Designing a minibinder against a MoaD/ThiS family protein

The target, a MoaD/ThiS family protein from Rhodospirillales: MPATSRIRWYPPLDSVKGRETELVLEAPILMGELLKRFCREDAALQRFIPAGMENGDVAGFMVLQGETLLRPTDTVEPGANLDILSAIDGG

The starting binder, 69 residues long: VTEINGPDDLPPEIFDADEVTLTFIDENGNTFTFVYPRSQLSRRIRRLLRRLIRVALRQFGFRIFLEAR

Predicted starting complex, target first:
């Protein structure tokens, strides 16, 4: 079932996306693929991502799902809520 | 520079600093640096940082360092 996930963005990302956005996920997606999707949809996010994000490489991003720090190969379920931060020195 | 060994190890000096830098170093030596001006160290951010610190220390072999300026 598709479900709405809430994405909380933390400085400096919140200056681009606001503090919270919603995303309807139709099916489970890998965290790395989800981040790539966000960067394709909103090019302003790319300035906060070190070069190397292309194949799920998430250097410089930290993503929390509840009490779990996700790796690029971890799956995000529809309806899961995420907290996303970007390191400023990911290069 | 202070090494953080738990989510409650945010020293009280951060409340008087103009800027706080957190550096996360994984077991391979990769670094992730977060810089927060005091104006951005709201309750929301502090709550998140405690959670991030707890998870990073427990789930991964991160070493975490804090510098307040």
């Amino acid at each position: 079932m598709p479900a709405t996930s809430r994405i909380r963005w933390y400085p400096p990302l919140d200056s681009v996306k606001g503090r919270e956005t919603e995303l309807v996920l139709e099916a489970p997606i890998l965290m790395g693929e989800l981040l790539k999707r966000f960067c394709r949809e909103d090019a302003a996010l790319q300035r906060f991502i070190p070069a190397g994000m292309e194949n799920g490489d998430v250097a410089g991003f930290m993503v929390l799902q509840g009490e779990t720090l996700l790796r690029p190969t971890d799956t995000v379920e529809p309806g899961a809520n995420l907290d996303i931060l970007s390191a400023i020195d990911g290069g | 520079v202070t090494e953080i060994n738990g989510p409650d190890d945010l020293p009280p000096e951060i409340f008087d600093a103009d800027e706080v830098t957190l550096t996360f170093i994984d077991e391979n030596g990769n670094t992730f640096t977060f810089v927060y001006p005091r104006s951005q160290l709201s309750r929301r951010i502090r709550r998140l940082l405690r959670r991030l610190i707890r998870v990073a220390l427990r789930q991964f072999g991160f070493r975490i360092f804090l510098e307040a300026r």

The site centres on the target's strand residues Y10, M62, L64 and L85, a largely hydrophobic surface with acidic E67 and D83 nearby. The binder lays its second helix across this surface and pairs its second strand with the backbone of target I88. All structures and effects described here come from computation, not from experiment.

Each variant is built on the reference, the best design so far, and compared with it. Substitutions carry forward only when the variant becomes the new reference.

Q: Binder F60, in the second helix, rests against target L69 and R71. What does F60M do?

A: It is predicted to be neutral, so the starting design remains the reference. The methionine only grazes target R71, which suggests that the aromatic ring is dispensable here.

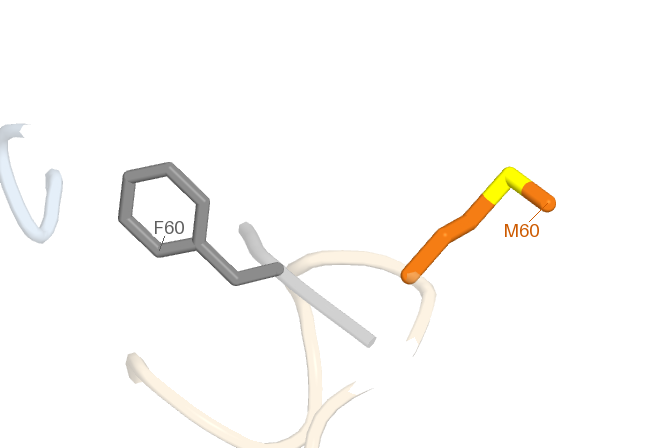
F60M, with the old binder overlaid on the new pose, the old side chain gray and the new one orange; target residues, blue in close-ups, are too distant to appear here. Each close-up shows one of several predicted models, with close polar atoms joined by dashes; the text goes by what most predictions agree on, which may be fewer bonds.

Q: Binder F24, in the first strand, touches target M62, while helix residue L48 meets target Y10, D83 and L85. How does F24I with L48Y fare?

A: The pair is predicted to be strongly deleterious. No reliable pose emerges. Tyrosine may be too bulky at 48, though losing the ring at 24 could also matter.

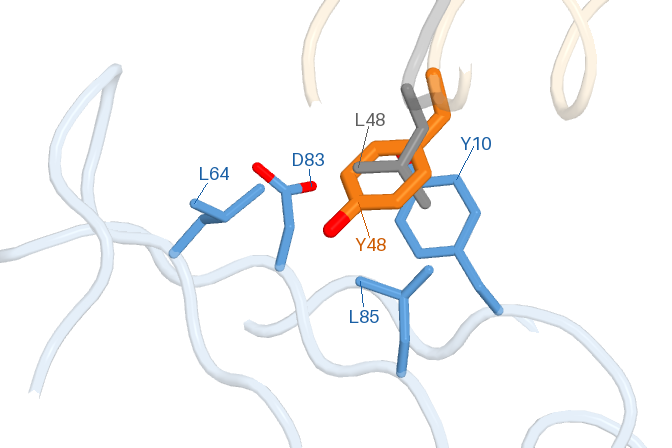
L48Y with target Y10, L64, D83 and L85.

Q: Along the binder helix, V55 contacts target L64, E67, T68 and L69, and F60 contacts target L69 and R71. What follows from V55R with F60H?

A: This variant is predicted to be deleterious, and its placement is uncertain. A long, charged arginine may fit poorly in valine's place, but the histidine's share is unknown.

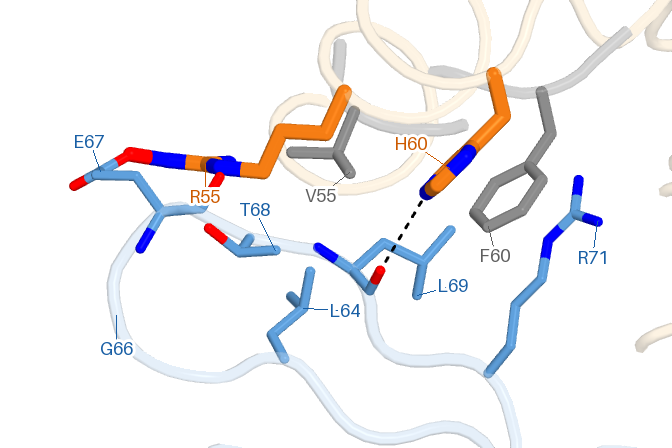
V55R and F60H with target L64, E67, T68, L69 and R71.

Q: Binder helix residue R51 forms a salt bridge with target D83, hydrogen-bonds to the backbone of target G66 and leans on target E67. What is the effect of R51I?

A: The effect is predicted to be deleterious. The binder cannot be placed with confidence, plausibly because isoleucine supplies neither a positive charge nor a side-chain hydrogen bond.

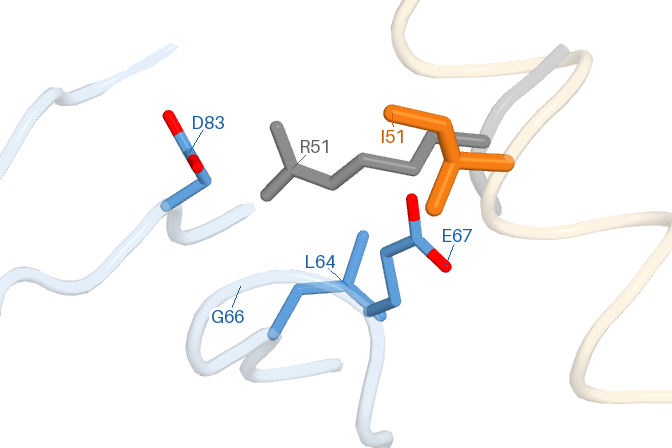
R51I with target L64, G66, E67 and D83.

Q: Binder I45, early in the helix, sits against target Y10 and P11. Does I45L make a difference?

A: It is predicted to be beneficial and becomes the reference. Leucine keeps the same partners, while binder L48 gains contact with target L64 and binder F32 leaves target G60. Leucine's greater preference for helices may help.

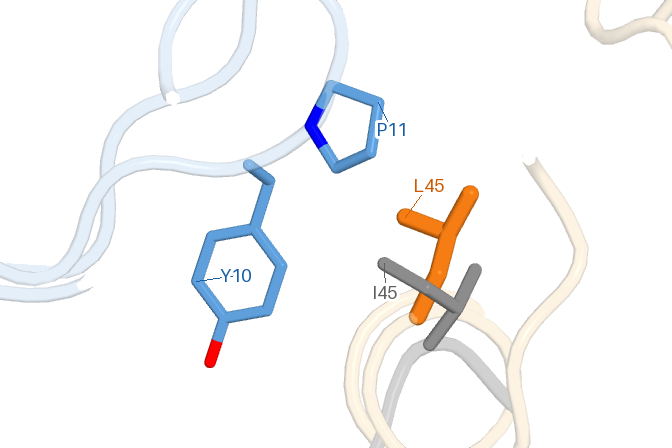
I45L with target Y10 and P11.

Q: Binder D18, in the first strand, has no lasting target contact; F34, in the second, covers target M62, L85, S86 and A87. What happens with D18V and F34L?

A: Together they are predicted to be beneficial, and both enter the reference. L34 retains only target A87, and contacts elsewhere lapse, including binder L45 with target P11. The contacts do not explain the gain, and neither substitution can be credited alone.

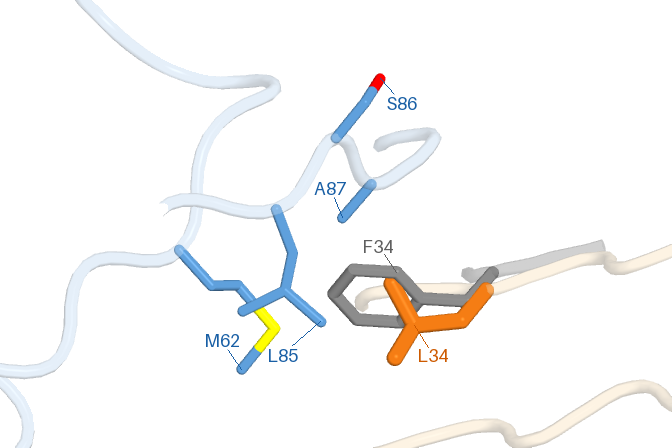
F34L with target M62, L85, S86 and A87.

Q: Binder L52, midway along the helix, lies on target M62, L64 and L69. How does L52N compare?

A: L52N is predicted to be strongly deleterious, leaving no dependable pose. Burying a polar amide among these hydrophobic side chains probably strips it of water without offering hydrogen bonds in return.

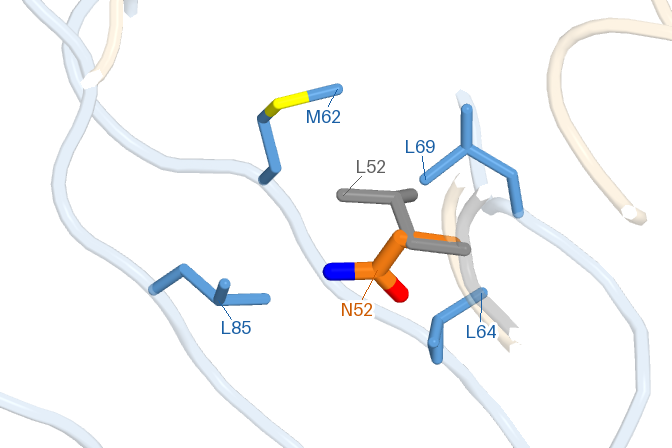
L52N overlaid on the earlier design's pose, with target M62, L64, L69 and L85.

Q: Binder helix residue R44 hydrogen-bonds to the target backbone at W9 and R19 and touches target Y10 and R19; its neighbour L45 also touches that tyrosine. What do R44Y and L45W do?

A: They are predicted to be strongly deleterious. With no trustworthy pose, the cause is open: arginine's hydrogen bonds may be missed, or the large rings may crowd the interface.

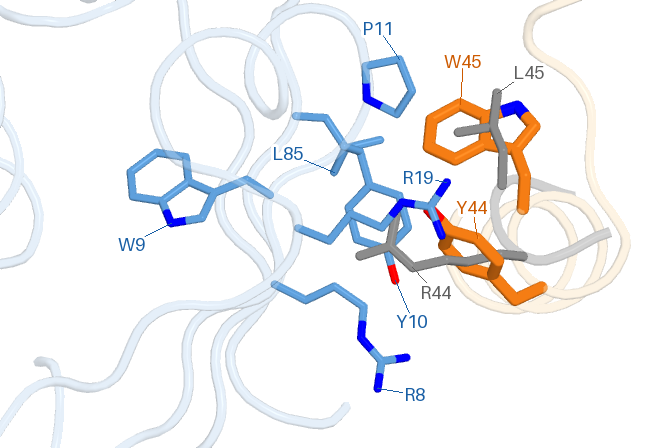
R44Y and L45W with target R8, W9, Y10, P11, R19 and L85.

Q: Binder strand residue L34 contacts target A87. What comes of L34W?

A: The substitution is predicted to be deleterious. Tryptophan reaches target M62, L85, S86 and A87 and hydrogen-bonds to the S86 backbone. Binder R51 trades contact with target E67 for a hydrogen bond to the target G66 backbone. The ring's bulk may cost more than its added contacts return.

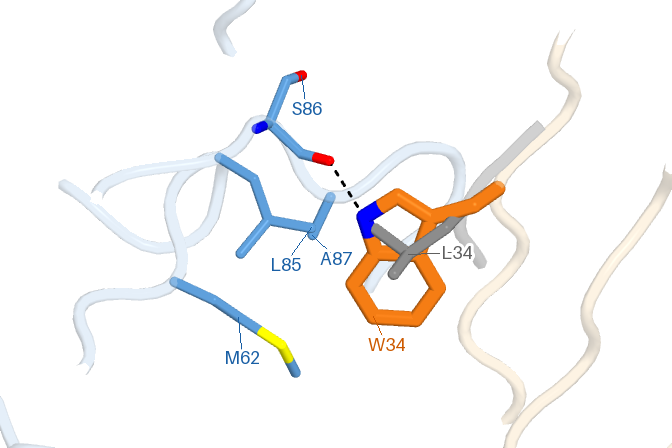
L34W with target M62, L85, S86 and A87.

Q: In the binder helix, L48 touches target Y10, L64, D83 and L85, and R54 forms a salt bridge with target E67. How does L48T with R54H fare?

A: This combination is predicted to be strongly deleterious. The binder adopts a different pose, with T48 against target I88 and H54 lacking a steady partner. Added polarity at 48, the lost salt bridge, or both may undermine the original arrangement.

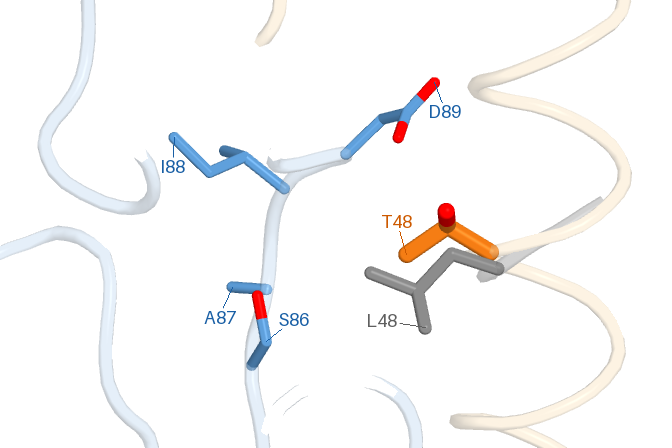
L48T, with the old binder overlaid on the new pose, beside target S86, A87, I88 and D89.

Q: Binder strand residue T31 hydrogen-bonds to the target backbone at G90 and G91, and binder L52 contacts target M62, L64 and L69. What about T31L with L52F?

A: The variant is predicted to be deleterious. L31 loses those bonds and merely brushes the target's tail, while F52 adds target L85 to its contacts. Weaker strand pairing or an oversized ring could be responsible.

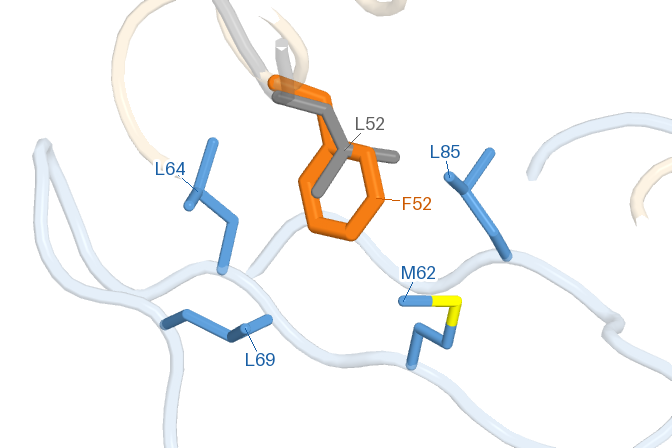
L52F with target M62, L64, L69 and L85.

Q: Binder L48 sits among target Y10, L64, D83 and L85. What does L48V do?

A: Valine is predicted to be beneficial and joins the reference. It gives up target L64, which binder R51 now touches; binder F24 gains target M62, and binder L34 gains target L85. A smaller hydrophobic side chain may let the surrounding residues settle closer.

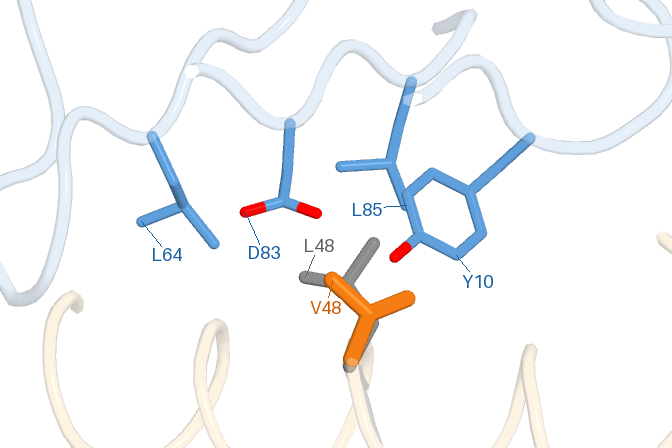
L48V with target Y10, L64, D83 and L85.

Q: Binder loop residue Q40 touches target P11, and binder L52 rests on target M62, L64 and L69. What results from Q40I with L52M?

A: The result is predicted to be strongly deleterious. I40 adds target I88 and M52 adds target L85, but binder L34 loses target L85, and binder R51 loses target L64 and E67. The new contacts may displace more useful ones.

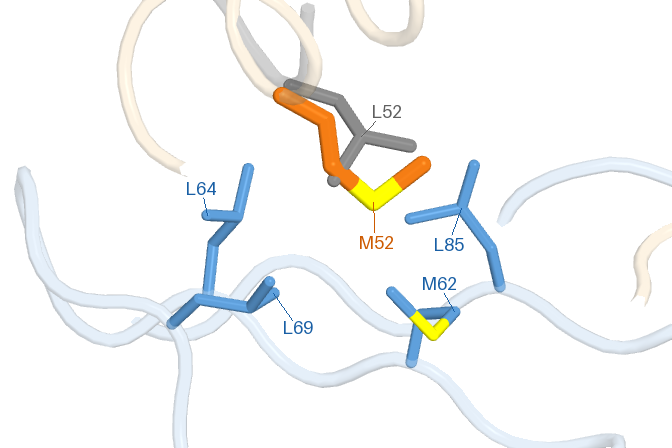
L52M with target M62, L64, L69 and L85.

Q: Binder R44 bonds to the target backbone at W9 and R19, close to the latter's positive charge. Binder R51 engages target L64, G66, E67 and D83. How do R44T and R51K compare?

A: The pair is predicted to be deleterious. K51 preserves arginine's interactions, whereas T44 scarcely reaches target Y10, and binder R58 loses a salt bridge with target E67. The lost hydrogen bonds at 44 may outweigh any relief from charge repulsion, although that substitution is not tested alone.

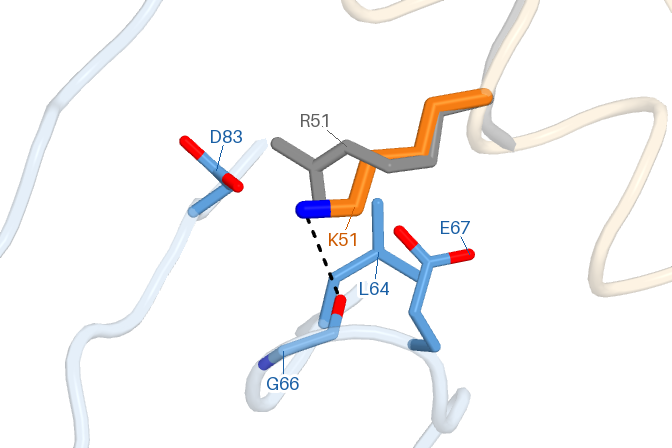
R51K with target L64, G66, E67 and D83.

Q: Binder loop residues V1 and N28 make no consistent contact with the target. What is the effect of V1P with N28D?

A: They are predicted to be beneficial, and the reference takes on both. Neither new residue steadily touches the target, so the contacts offer no explanation.

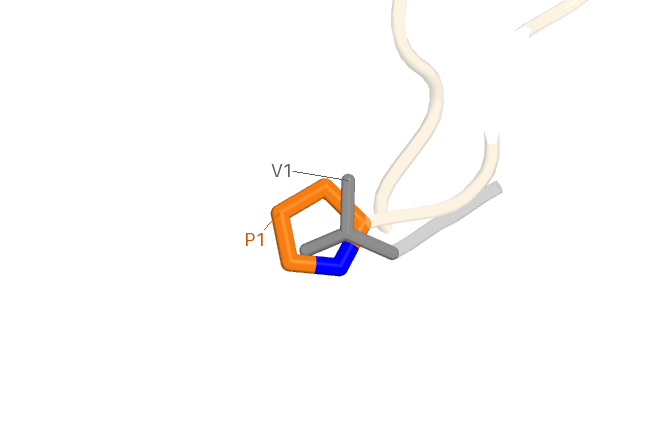
V1P, with no target residue near enough to draw.

Q: Binder L52 contacts target M62, L64 and L69, and binder F60 contacts target L69 and R71. What happens with L52A and F60G?

A: This variant is predicted to be deleterious. A52 only skims target L64 and L85, G60 hardly meets target R71, and binder V48 and R51 lose some packing. Alanine probably leaves a gap, and glycine may also loosen the helix.

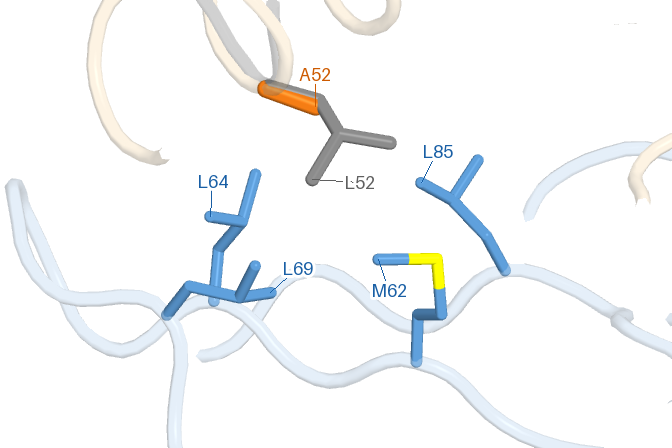
L52A with target M62, L64, L69 and L85.

Q: Binder strand residue F32 lightly brushes target M62, A87 and I88, as binder helix residue L49 does target L85. How does F32Y with L49Y fare?

A: It is predicted to be strongly deleterious. Y32 grazes target A59, M62 and A87, Y49 has no stable partner on the target, and binder R51 loses target L64. These modest changes do not account for so large an effect.

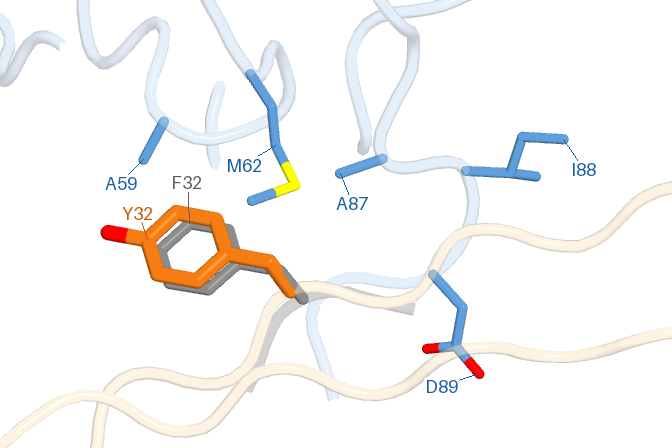
F32Y with target A59, M62, A87, I88 and D89.

Q: Binder Q59, late in the helix, hydrogen-bonds to the backbone of target E67. What follows from Q59H?

A: Histidine is predicted to be strongly deleterious. The pose shifts, H59 meets target Y10, and binder R44, V48 and R51 each lose contact they had. Glutamine's hydrogen bond may help keep the helix aligned.

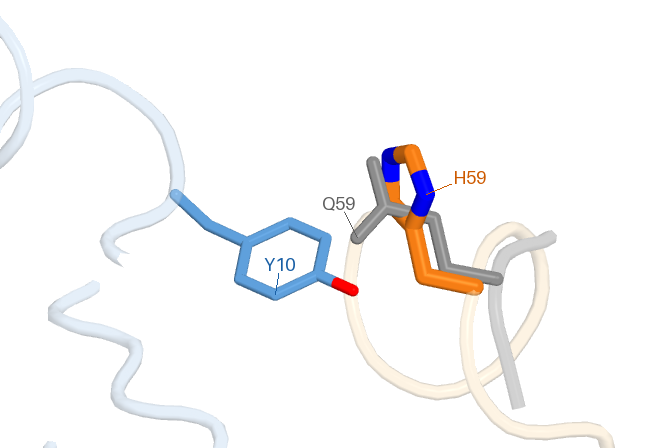
Q59H, with the old binder overlaid on the new pose, beside target Y10.

Q: Binder L45 lies against target Y10. What does L45I do in the current reference?

A: The reversal is predicted to be strongly deleterious, although I45 regains target P11 and binder L34 gains target M62. This agrees with the earlier comparison at 45 and suggests that side-chain shape or helix preference matters more than added contact.

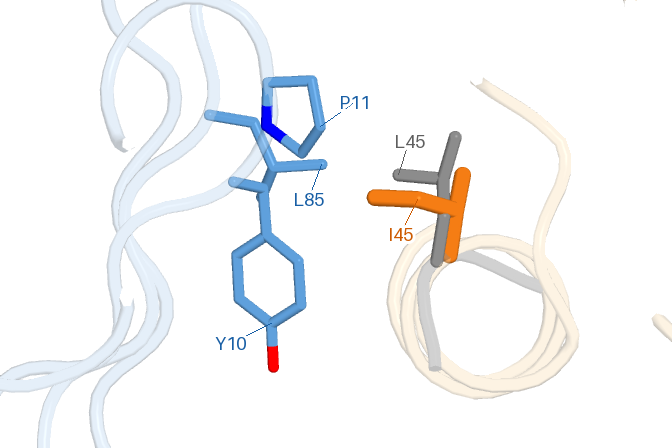
L45I with target Y10, P11 and L85.

The best design carries V1P, D18V, N28D, F34L, I45L and L48V. Together these are predicted to be strongly beneficial relative to the start, and the interface is modelled with confidence.

Its sequence: PTEINGPDDLPPEIFDAVEVTLTFIDEDGNTFTLVYPRSQLSRRLRRVLRRLIRVALRQFGFRIFLEAR

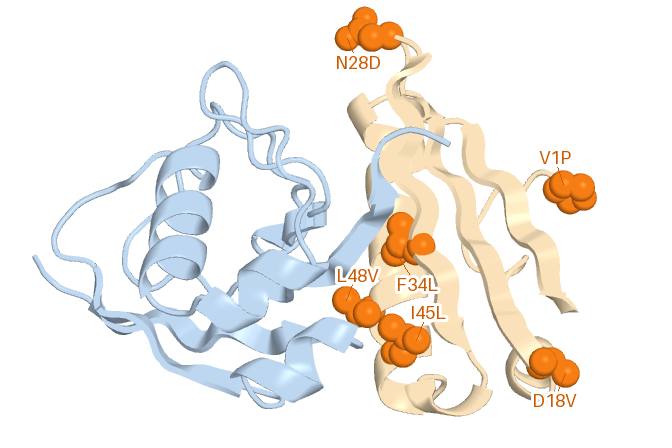
The final complex, with the target pale blue, the binder pale orange and side chains that differ from the start as orange spheres.

The predictions favor a binder helix that presents moderately sized hydrophobic side chains: leucine at 45 against target Y10, valine at 48 against target Y10 and L85, and leucine at 52 against target M62, L64 and L69, with binder V55 extending the patch. Alongside, binder T31 and T33 pair with the target backbone at G90 and I88, and leucine is preferred to tryptophan at binder position 34. Binder position 60 accepts phenylalanine or methionine.

Around this core, the favored designs keep long polar side chains: binder R44 and Q59 for hydrogen bonds to the target backbone, and binder R51 and R54 for salt bridges with target D83 and E67. The predictions disfavor isoleucine at binder position 45 or 51, asparagine at 52 and histidine at 59. Aromatic rings at 45, 48 or 52 also look best avoided, though that evidence comes only from paired substitutions.